# Reshaping a minibinder for RimM

Our target was the ribosome maturation factor RimM from Synergistaceae.

Target sequence: MGSDRSRVTVGCIVGTHGIKGSLKLKPLTDYPERFLHMETLYLELPQVKGRHRPPRELKILDVRFQDGKDLFIVTLEGIDTIEMAEDLKGALITVAPEDRVPLEEGVYWIDDIIGLEVVEDETDAVLGVVEDVMPTGSNDVYEVRTPDGVLKMIPATGEVIRKVDLEARQIRVHLLEGLWD

Starting binder: SRRIMVELAKKLFGYTDKQIDDLQEYGILTYEVDEENNILYVRNFRILVTYDMKTKKIEMGPAPR

Structure prediction before any mutation:
């Protein structure tokens, strides 16, 4: 696993459940069943008063689907009080990019996208090279390093992405009004 | 300014109204207005969107960590 690639968000902690610190997990992935087979959760914690908190990787002791709510109830090792569980509310659950489950048609692996040259479709202007892909639970955002070294972001929406050409190692885009000036 | 945030979230991230409501409920999608400078800040996951309400310029970058 390379430390330079963004982790993929697959869910979030949206609340607490029950007697002993169990957590409500909302899937943010097209493959929510993955949670039934995972051994640990890697939690990226929300900031408290702007203070950074390091991520935590915690073992899953139990997981079950909560009928009718599209939620999982999970129990994590070391989280056995309501107070501890509340502290994790808002945390994002992420996985290493190589552990991402392929999505359906039109989804690209992060490895396929990183390193591609980004070109403005109408002008052929080289905008930069994709350095990372940032998931949002919907359309991803590409981090692009410009030729002069500035890091910028491009939303990977259907309006913006005109062609992904893996053979030419190039992405052709249309920049939204107001974006990139 | 919630309306502007919603328009940006749909435009930049392709969200539905339900997705926006859910992400706000979870504390993942948030916004803040700097009224003195007419700037709308929208945070979504690890992304910070800065929107100048006078010029309509949009900047996207990593959220502070």
């Amino acid at each position: 696993m390379g430390s330079d690639r963004s982790r993929v968000t697959v869910g979030c902690i949206v609340g607490t459940h029950g007697i002993k610190g169990s957590l409500k997990l909302k899937p943010l992935t097209d493959y929510p069943e993955r949670f039934l087979h995972m051994e640990t959760l890697y939690l990226e914690l929300p900031q408290v008063k702007g203070r950074h908190r390091p991520p935590r990787e915690l073992k899953i002791l139990d997981v079950r689907f909560q009928d009718g709510k599209d939620l999982f109830i999970v129990t994590l090792e070391g989280i056995d009080t309501i107070e501890m569980a509340e502290d994790l509310k808002g945390a994002l659950i992420t996985v290493a990019p190589e552990d991402r489950v392929p999505l359906e048609e039109g989804v690209y692996w992060i490895d396929d996208i990183i390193g591609l040259e980004v070109v403005e479709d109408e002008t052929d202007a080289v905008l930069g090279v994709v350095e990372d892909v940032m998931p949002t639970g919907s359309n991803d955002v590409y981090e692009v390093r410009t030729p002069d070294g500035v890091l910028k972001m491009i939303p990977a929406t259907g309006e913006v992405i005109r062609k992904v050409d893996l053979e030419a190692r190039q992405i052709r885009v249309h920049l939204l009004e107001g974006l990139w000036d | 300014s919630r309306r502007i945030m919603v328009e940006l979230a749909k435009k930049l991230f392709g969200y539905t109204d339900k997705q926006i409501d859910d992400l706000q409920e979870y504390g993942i999608l948030t916004y803040e207005v700097d009224e003195e400078n007419n700037i709308l800040y929208v945070r979504n996951f690890r992304i910070l969107v800065t929107y100048d309400m006078k010029t309509k310029k949009i900047e996207m970058g990593p959220a502070p960590r």

Every structure and every effect on binding here came from a computer prediction, and none was measured.

## The loop around binder position 45 and the first helix

The first design swapped the binder's lysine 11 to glutamine, phenylalanine 45 to proline, arginine 46 to lysine and threonine 50 to valine. This variant was predicted to lose a great deal of affinity. Lys11 had rested on the target's Leu176, Phe45 on its Thr9, Leu28, Leu92 and Thr136, and Arg46 had paired with its Glu44. Now the binder could not be placed reliably. Losing the aromatic ring may have mattered, but the swaps came together.

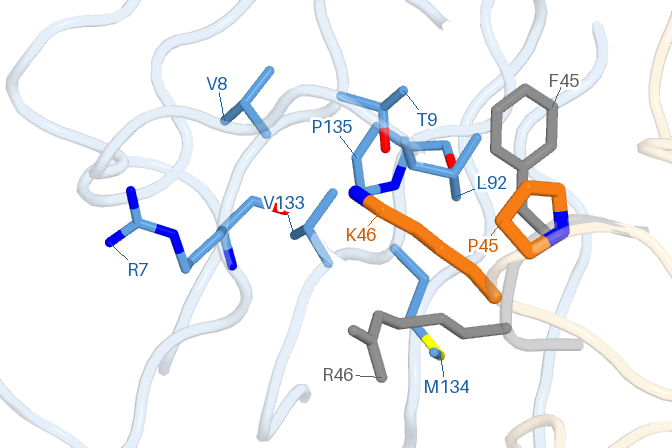
Phenylalanine 45 to proline and arginine 46 to lysine, overlaid on the earlier pose near target Thr9, Leu92 and Met134, with old side chains gray, new ones orange and target residues blue. These views use one predicted model apiece and draw its polar contacts as dashes; the text follows the consensus of the predictions, so the two can differ.

Here was my read on phenylalanine 45 to tyrosine: probably no real difference in predicted affinity. The ring still met target Leu28, Leu92 and Thr136, though no longer Thr9, so there seemed to be room for a hydroxyl. The starting binder remained the incumbent, our best so far.

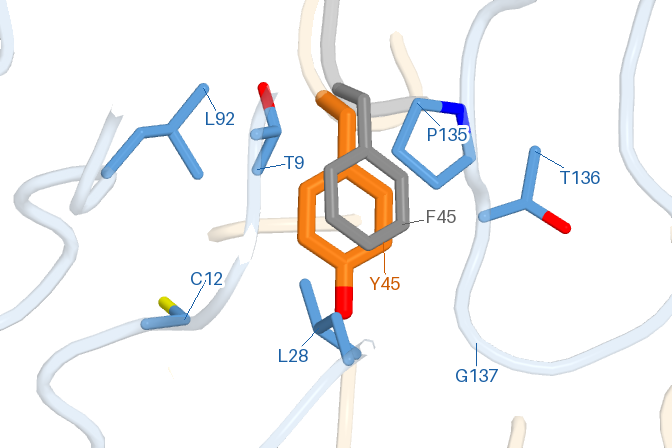
Phenylalanine 45 to tyrosine, among target Thr9, Leu28, Leu92 and Thr136.

If I had to sum up the prediction for phenylalanine 13 to leucine in a word, it'd be worse. In the first helix, Phe13 had laid its ring against target Thr136 and Val141, with backbone hydrogen bonds to Ser138 and Asn139. Leucine left the pose uncertain, perhaps because it filled that space less fully.

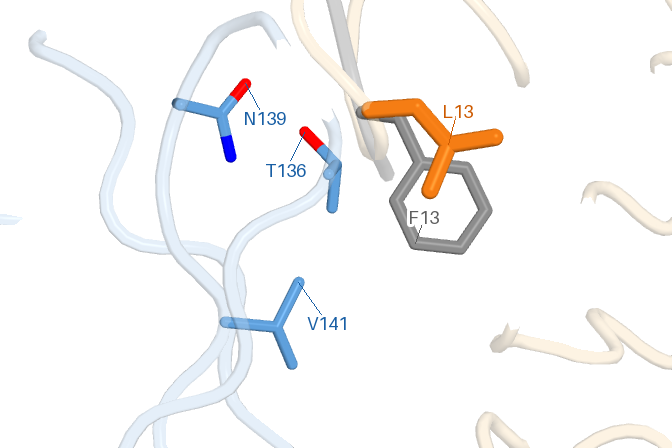
Phenylalanine 13 to leucine, beside target Thr136, Asn139 and Val141.

## The binder's tail, fourth strand and loops

The arginine 65 to lysine variant, modelled with the target, was seemingly a weaker binder. The terminal Arg65 had made a backbone hydrogen bond to target His52, and after the swap no dependable pose emerged. Lysine kept both backbone and charge, so the contacts did not explain this.

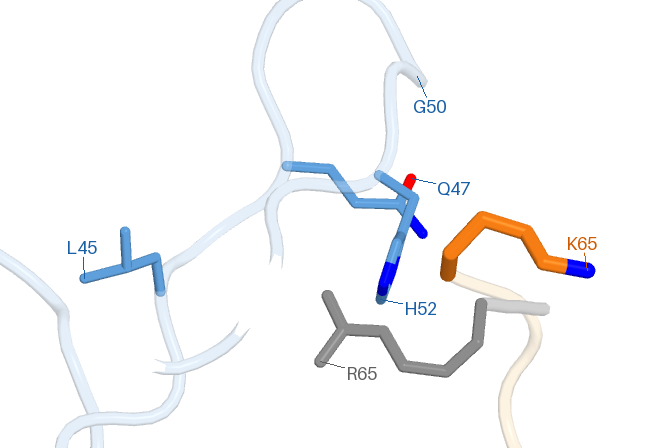
Arginine 65 to lysine, overlaid on the earlier pose near target Gln47 and His52.

The binder was next modified by swapping glycine 61 to leucine, and its predicted affinity held steady. This fourth-strand position had only grazed target Met153, and leucine merely brushed Leu151 as well. The added hydrophobic surface apparently found little to cover, and the incumbent stayed.

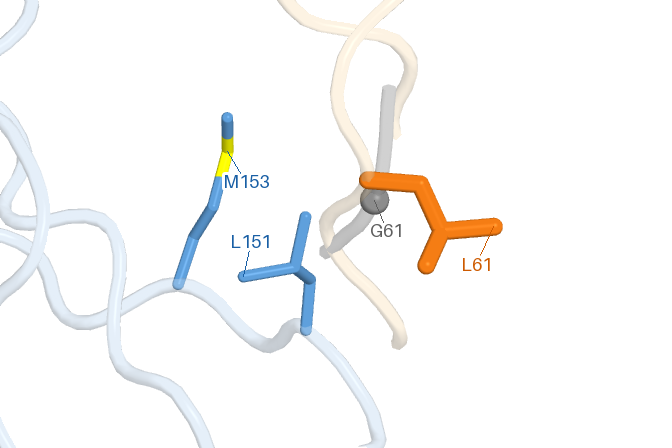
Glycine 61 to leucine, beside target Leu151 and Met153.

A design with phenylalanine 13 to isoleucine, glycine 14 to alanine, tyrosine 15 to histidine and proline 62 to leucine was predicted to lose much of its affinity. Like Phe13, the binder's Tyr15 had engaged the target loop carrying Thr136 and Ser138, while Pro62 lay against target Met153. No convincing complex remained, possibly because several supports changed at once.

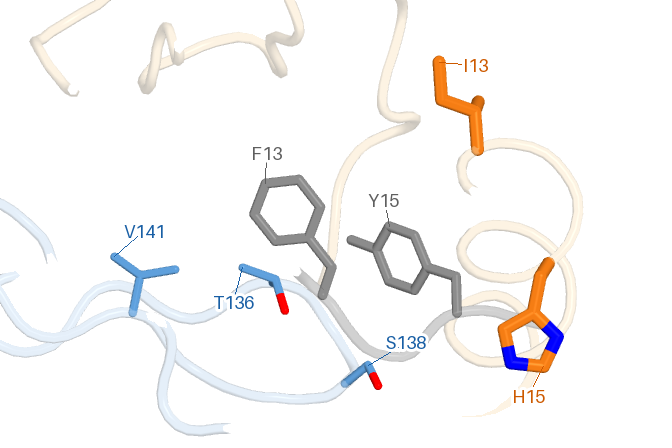
Phenylalanine 13 to isoleucine and tyrosine 15 to histidine, overlaid on the earlier pose by target Thr136, Ser138 and Val141.

My read on phenylalanine 45 to serine: probably a loss in affinity, going by the prediction. The binder's placement became doubtful. Tyrosine had been tolerated here, so I inferred that small, polar serine could not cover target Leu28 and Leu92 as a ring did.

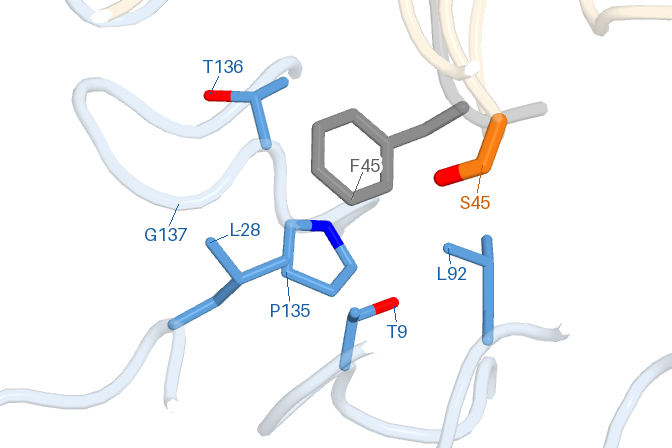
Phenylalanine 45 to serine, overlaid on the earlier pose near target Leu28, Leu92 and Thr136.

## The target's strands around Val14, Leu28 and Val141

Then came tyrosine 26 to tryptophan, asparagine 44 to leucine, phenylalanine 45 to tyrosine and proline 64 to leucine. In a word, the prediction was better, and all four swaps entered the new incumbent.

In the binder's second helix, Tyr26 had touched target Cys12, Val14 and Lys26. The broader tryptophan traded Cys12 for Leu71 and added a backbone hydrogen bond to target Lys89. Tyr45 gave up target Thr9 but reached Cys12 and Met134, while Leu44 and Leu64 only skimmed the surface. Elsewhere, binder Phe13 came off target Thr136. Tryptophan was a tempting explanation, since Tyr45 alone had been neutral, but no design isolated that swap.

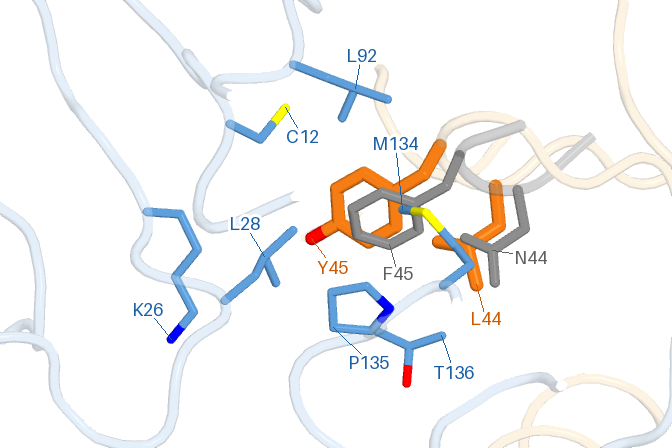
Phenylalanine 45 to tyrosine and asparagine 44 to leucine, with target Cys12, Leu28, Leu92, Met134 and Thr136.

Modelled in the complex, the tryptophan 26 to arginine variant seemed a far weaker binder than this incumbent. Arginine kept no stable contact, and binder Tyr45 also lost its hold on target Cys12, Leu28 and Leu92. A flexible, positive side chain probably suited neither the target's nonpolar Val14 and Leu71 nor its like-charged Lys26.

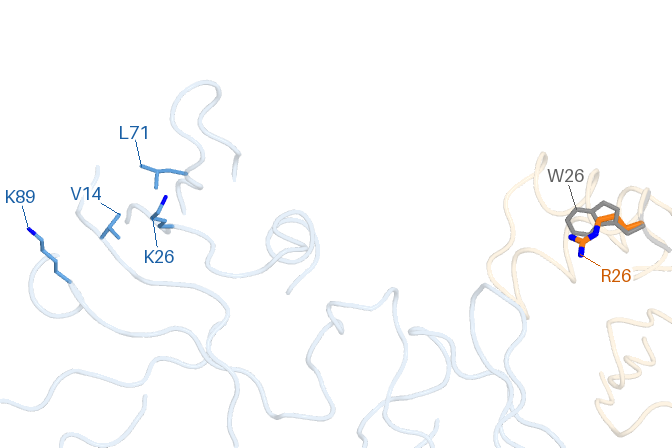
Tryptophan 26 to arginine, facing target Val14, Lys26, Leu71 and Lys89.

The swap of phenylalanine 13 to leucine was then made in the current incumbent, and predicted affinity rose. Leu13 was carried forward. It kept the backbone hydrogen bonds to target Ser138 and Asn139 but lost the packing against Val141, so the contacts offered no clear reason for a gain. Remember that this same swap had hurt the starting binder. Perhaps the ring became dispensable once it had left target Thr136.

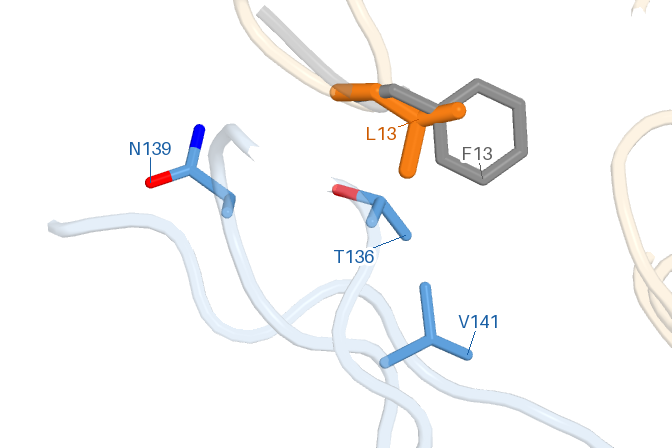
Phenylalanine 13 to leucine, with target Thr136, Asn139 and Val141.

## The target's surface from Asp132 to Leu179

The variant combining leucine 12 to lysine, tyrosine 45 to serine, glutamate 59 to arginine and glycine 61 to methionine was predicted to lose affinity heavily. It had no trustworthy pose. Of the replaced residues, only Tyr45 had packed firmly against the target, and serine there had already hurt. Still, the added positive charge could have contributed too.

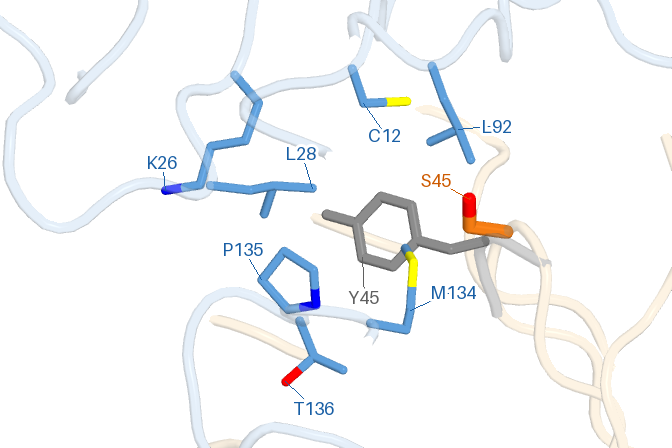
Tyrosine 45 to serine, overlaid on the earlier pose among target Cys12, Leu28, Met134 and Thr136.

Here was my read on arginine 46 to glutamate: probably a drop in predicted affinity. By now, this binder loop residue formed salt bridges with target Asp132 and Glu143 and lay along Leu92 and Met134. Glutamate kept only Leu92, and neighbouring binder Ile47 lost target Met134. Reversing the charge beside two acidic side chains likely turned attraction into repulsion.

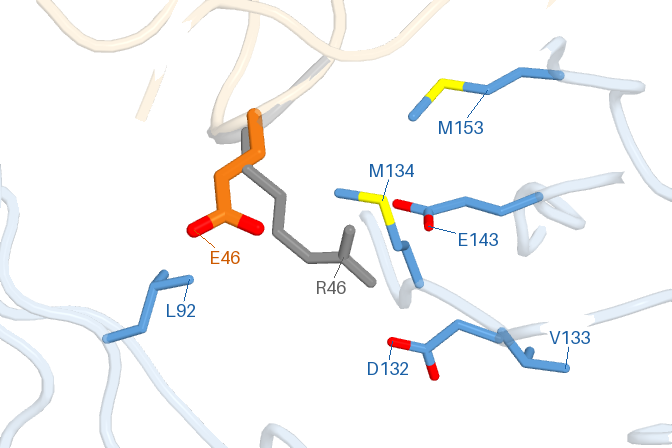
Arginine 46 to glutamate, near target Leu92, Asp132, Met134 and Glu143.

For glycine 14 to leucine, my one word for the prediction would be better, and this design became the incumbent. The loop glycine had offered a backbone hydrogen bond to target Ser138, whereas leucine reached across to Thr157. Next door, binder Leu13 settled against target Thr136 and gave up its backbone pairing with Asn139. The new packing seemed to outweigh the lost hydrogen bonds.

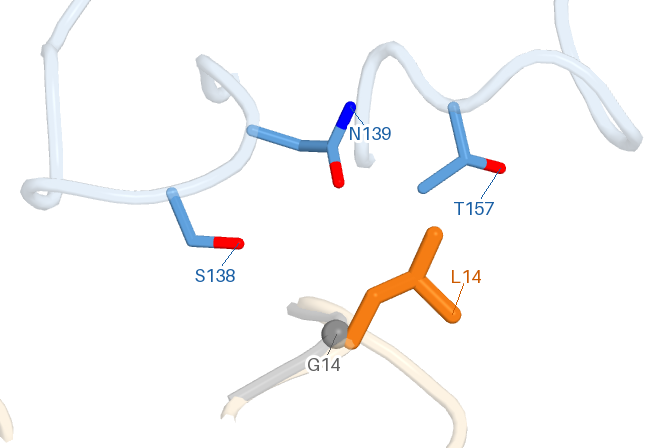
Glycine 14 to leucine, beside target Ser138, Asn139 and Thr157.

With leucine 12 to glycine, lysine 56 to arginine, methionine 60 to phenylalanine and glycine 61 to glutamine, the modelled binder looked far weaker. Met60 had nestled among target Val141, Met153, Pro155 and Leu179, pairing its backbone with Met153. The variant could not be positioned with confidence. A rigid ring may have fitted poorly, or glycine may have loosened the first helix.

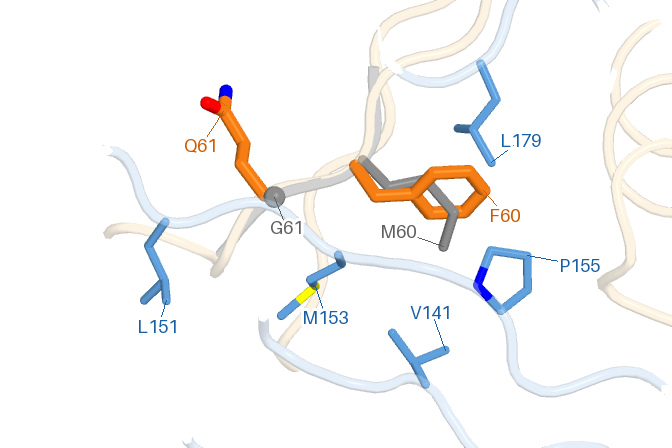
Methionine 60 to phenylalanine and glycine 61 to glutamine, overlaid on the earlier pose by target Val141, Met153, Pro155 and Leu179.

Another design took leucine 12 to tyrosine, tryptophan 26 to leucine, methionine 60 to tryptophan and proline 62 to tryptophan, and computed affinity fell sharply. Again the pose was unresolved. The ring over target Val14 and Leu71 was gone, and bulky rings replaced two residues resting on target Met153. Lost packing and crowding were both plausible.

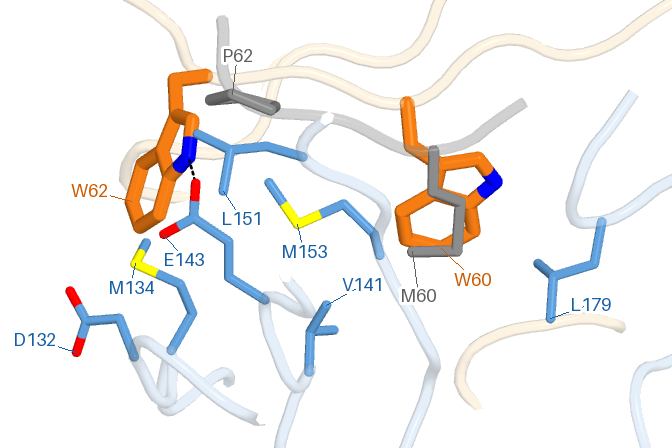
Methionine 60 to tryptophan and proline 62 to tryptophan, with target Val141, Leu151, Met153 and Leu179.

The leucine 12 to arginine variant was predicted to lose a great deal of affinity. Leu12 had only lightly touched target Pro155, Thr157 and Leu176, yet arginine left no reliable pose. Such light contacts hardly explained the loss. Leucine may have supported the binder's own fold, or the site may have had no place for a long, charged side chain.

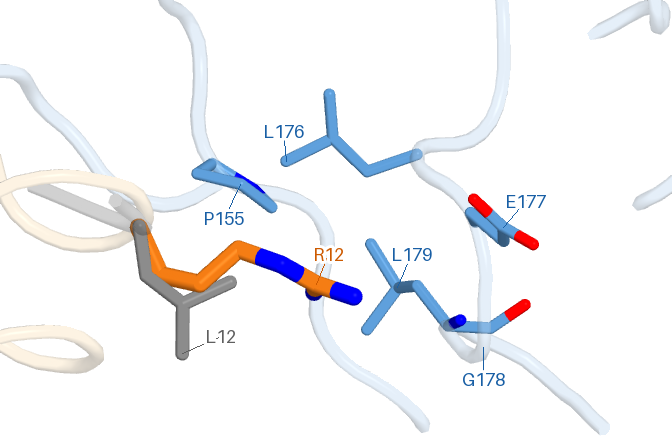
Leucine 12 to arginine, overlaid on the earlier pose near target Pro155, Leu176 and Leu179.

## The whole interface

The best design was the incumbent established by glycine 14 to leucine. It carried Leu13, Leu14, Trp26, Leu44, Tyr45 and Leu64, and was predicted to bind far better than the start, with a confidently modelled interface.

Final binder: SRRIMVELAKKLLLYTDKQIDDLQEWGILTYEVDEENNILYVRLYRILVTYDMKTKKIEMGPALR

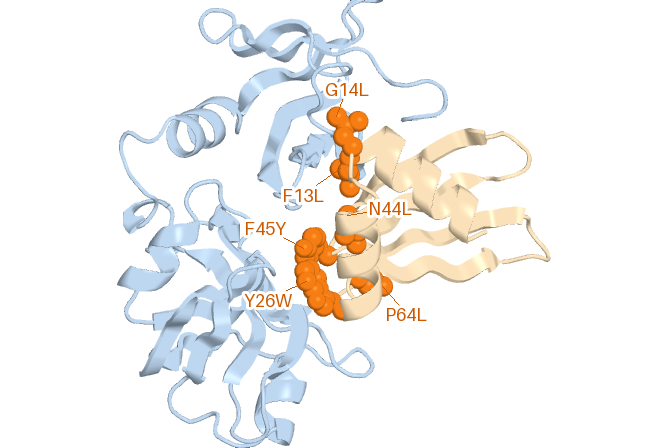
The final complex, with the target pale blue, the binder pale orange and side chains that differ from the start as orange spheres.

So what did RimM want? The predictions favored aromatic rings at two binder positions: tryptophan at 26, over target Val14, Lys26 and Leu71, and tyrosine or phenylalanine at 45, by target Leu28 and Thr136. They favored arginine at 46, facing target Asp132 and Glu143. With Trp26 and its companion swaps in place, they also preferred leucines at 13 and 14, against target Thr136 and Thr157.

Several unchanged binder residues carried the rest of the modelled interface, though none was swapped alone. Tyr15 held the target's Thr136 loop, nonpolar Ile47, Met60 and Pro62 gathered around its Met153, and the backbone of Ile58 paired with its Gly178 and Trp180.

The predictions argued against arginine at binder positions 12 and 26, serine at 45, glutamate at 46 and lysine at 65. Large rings at 60 and 62 also looked risky, but appeared only alongside other swaps. And they favored keeping Leu12, however little of the target it touched.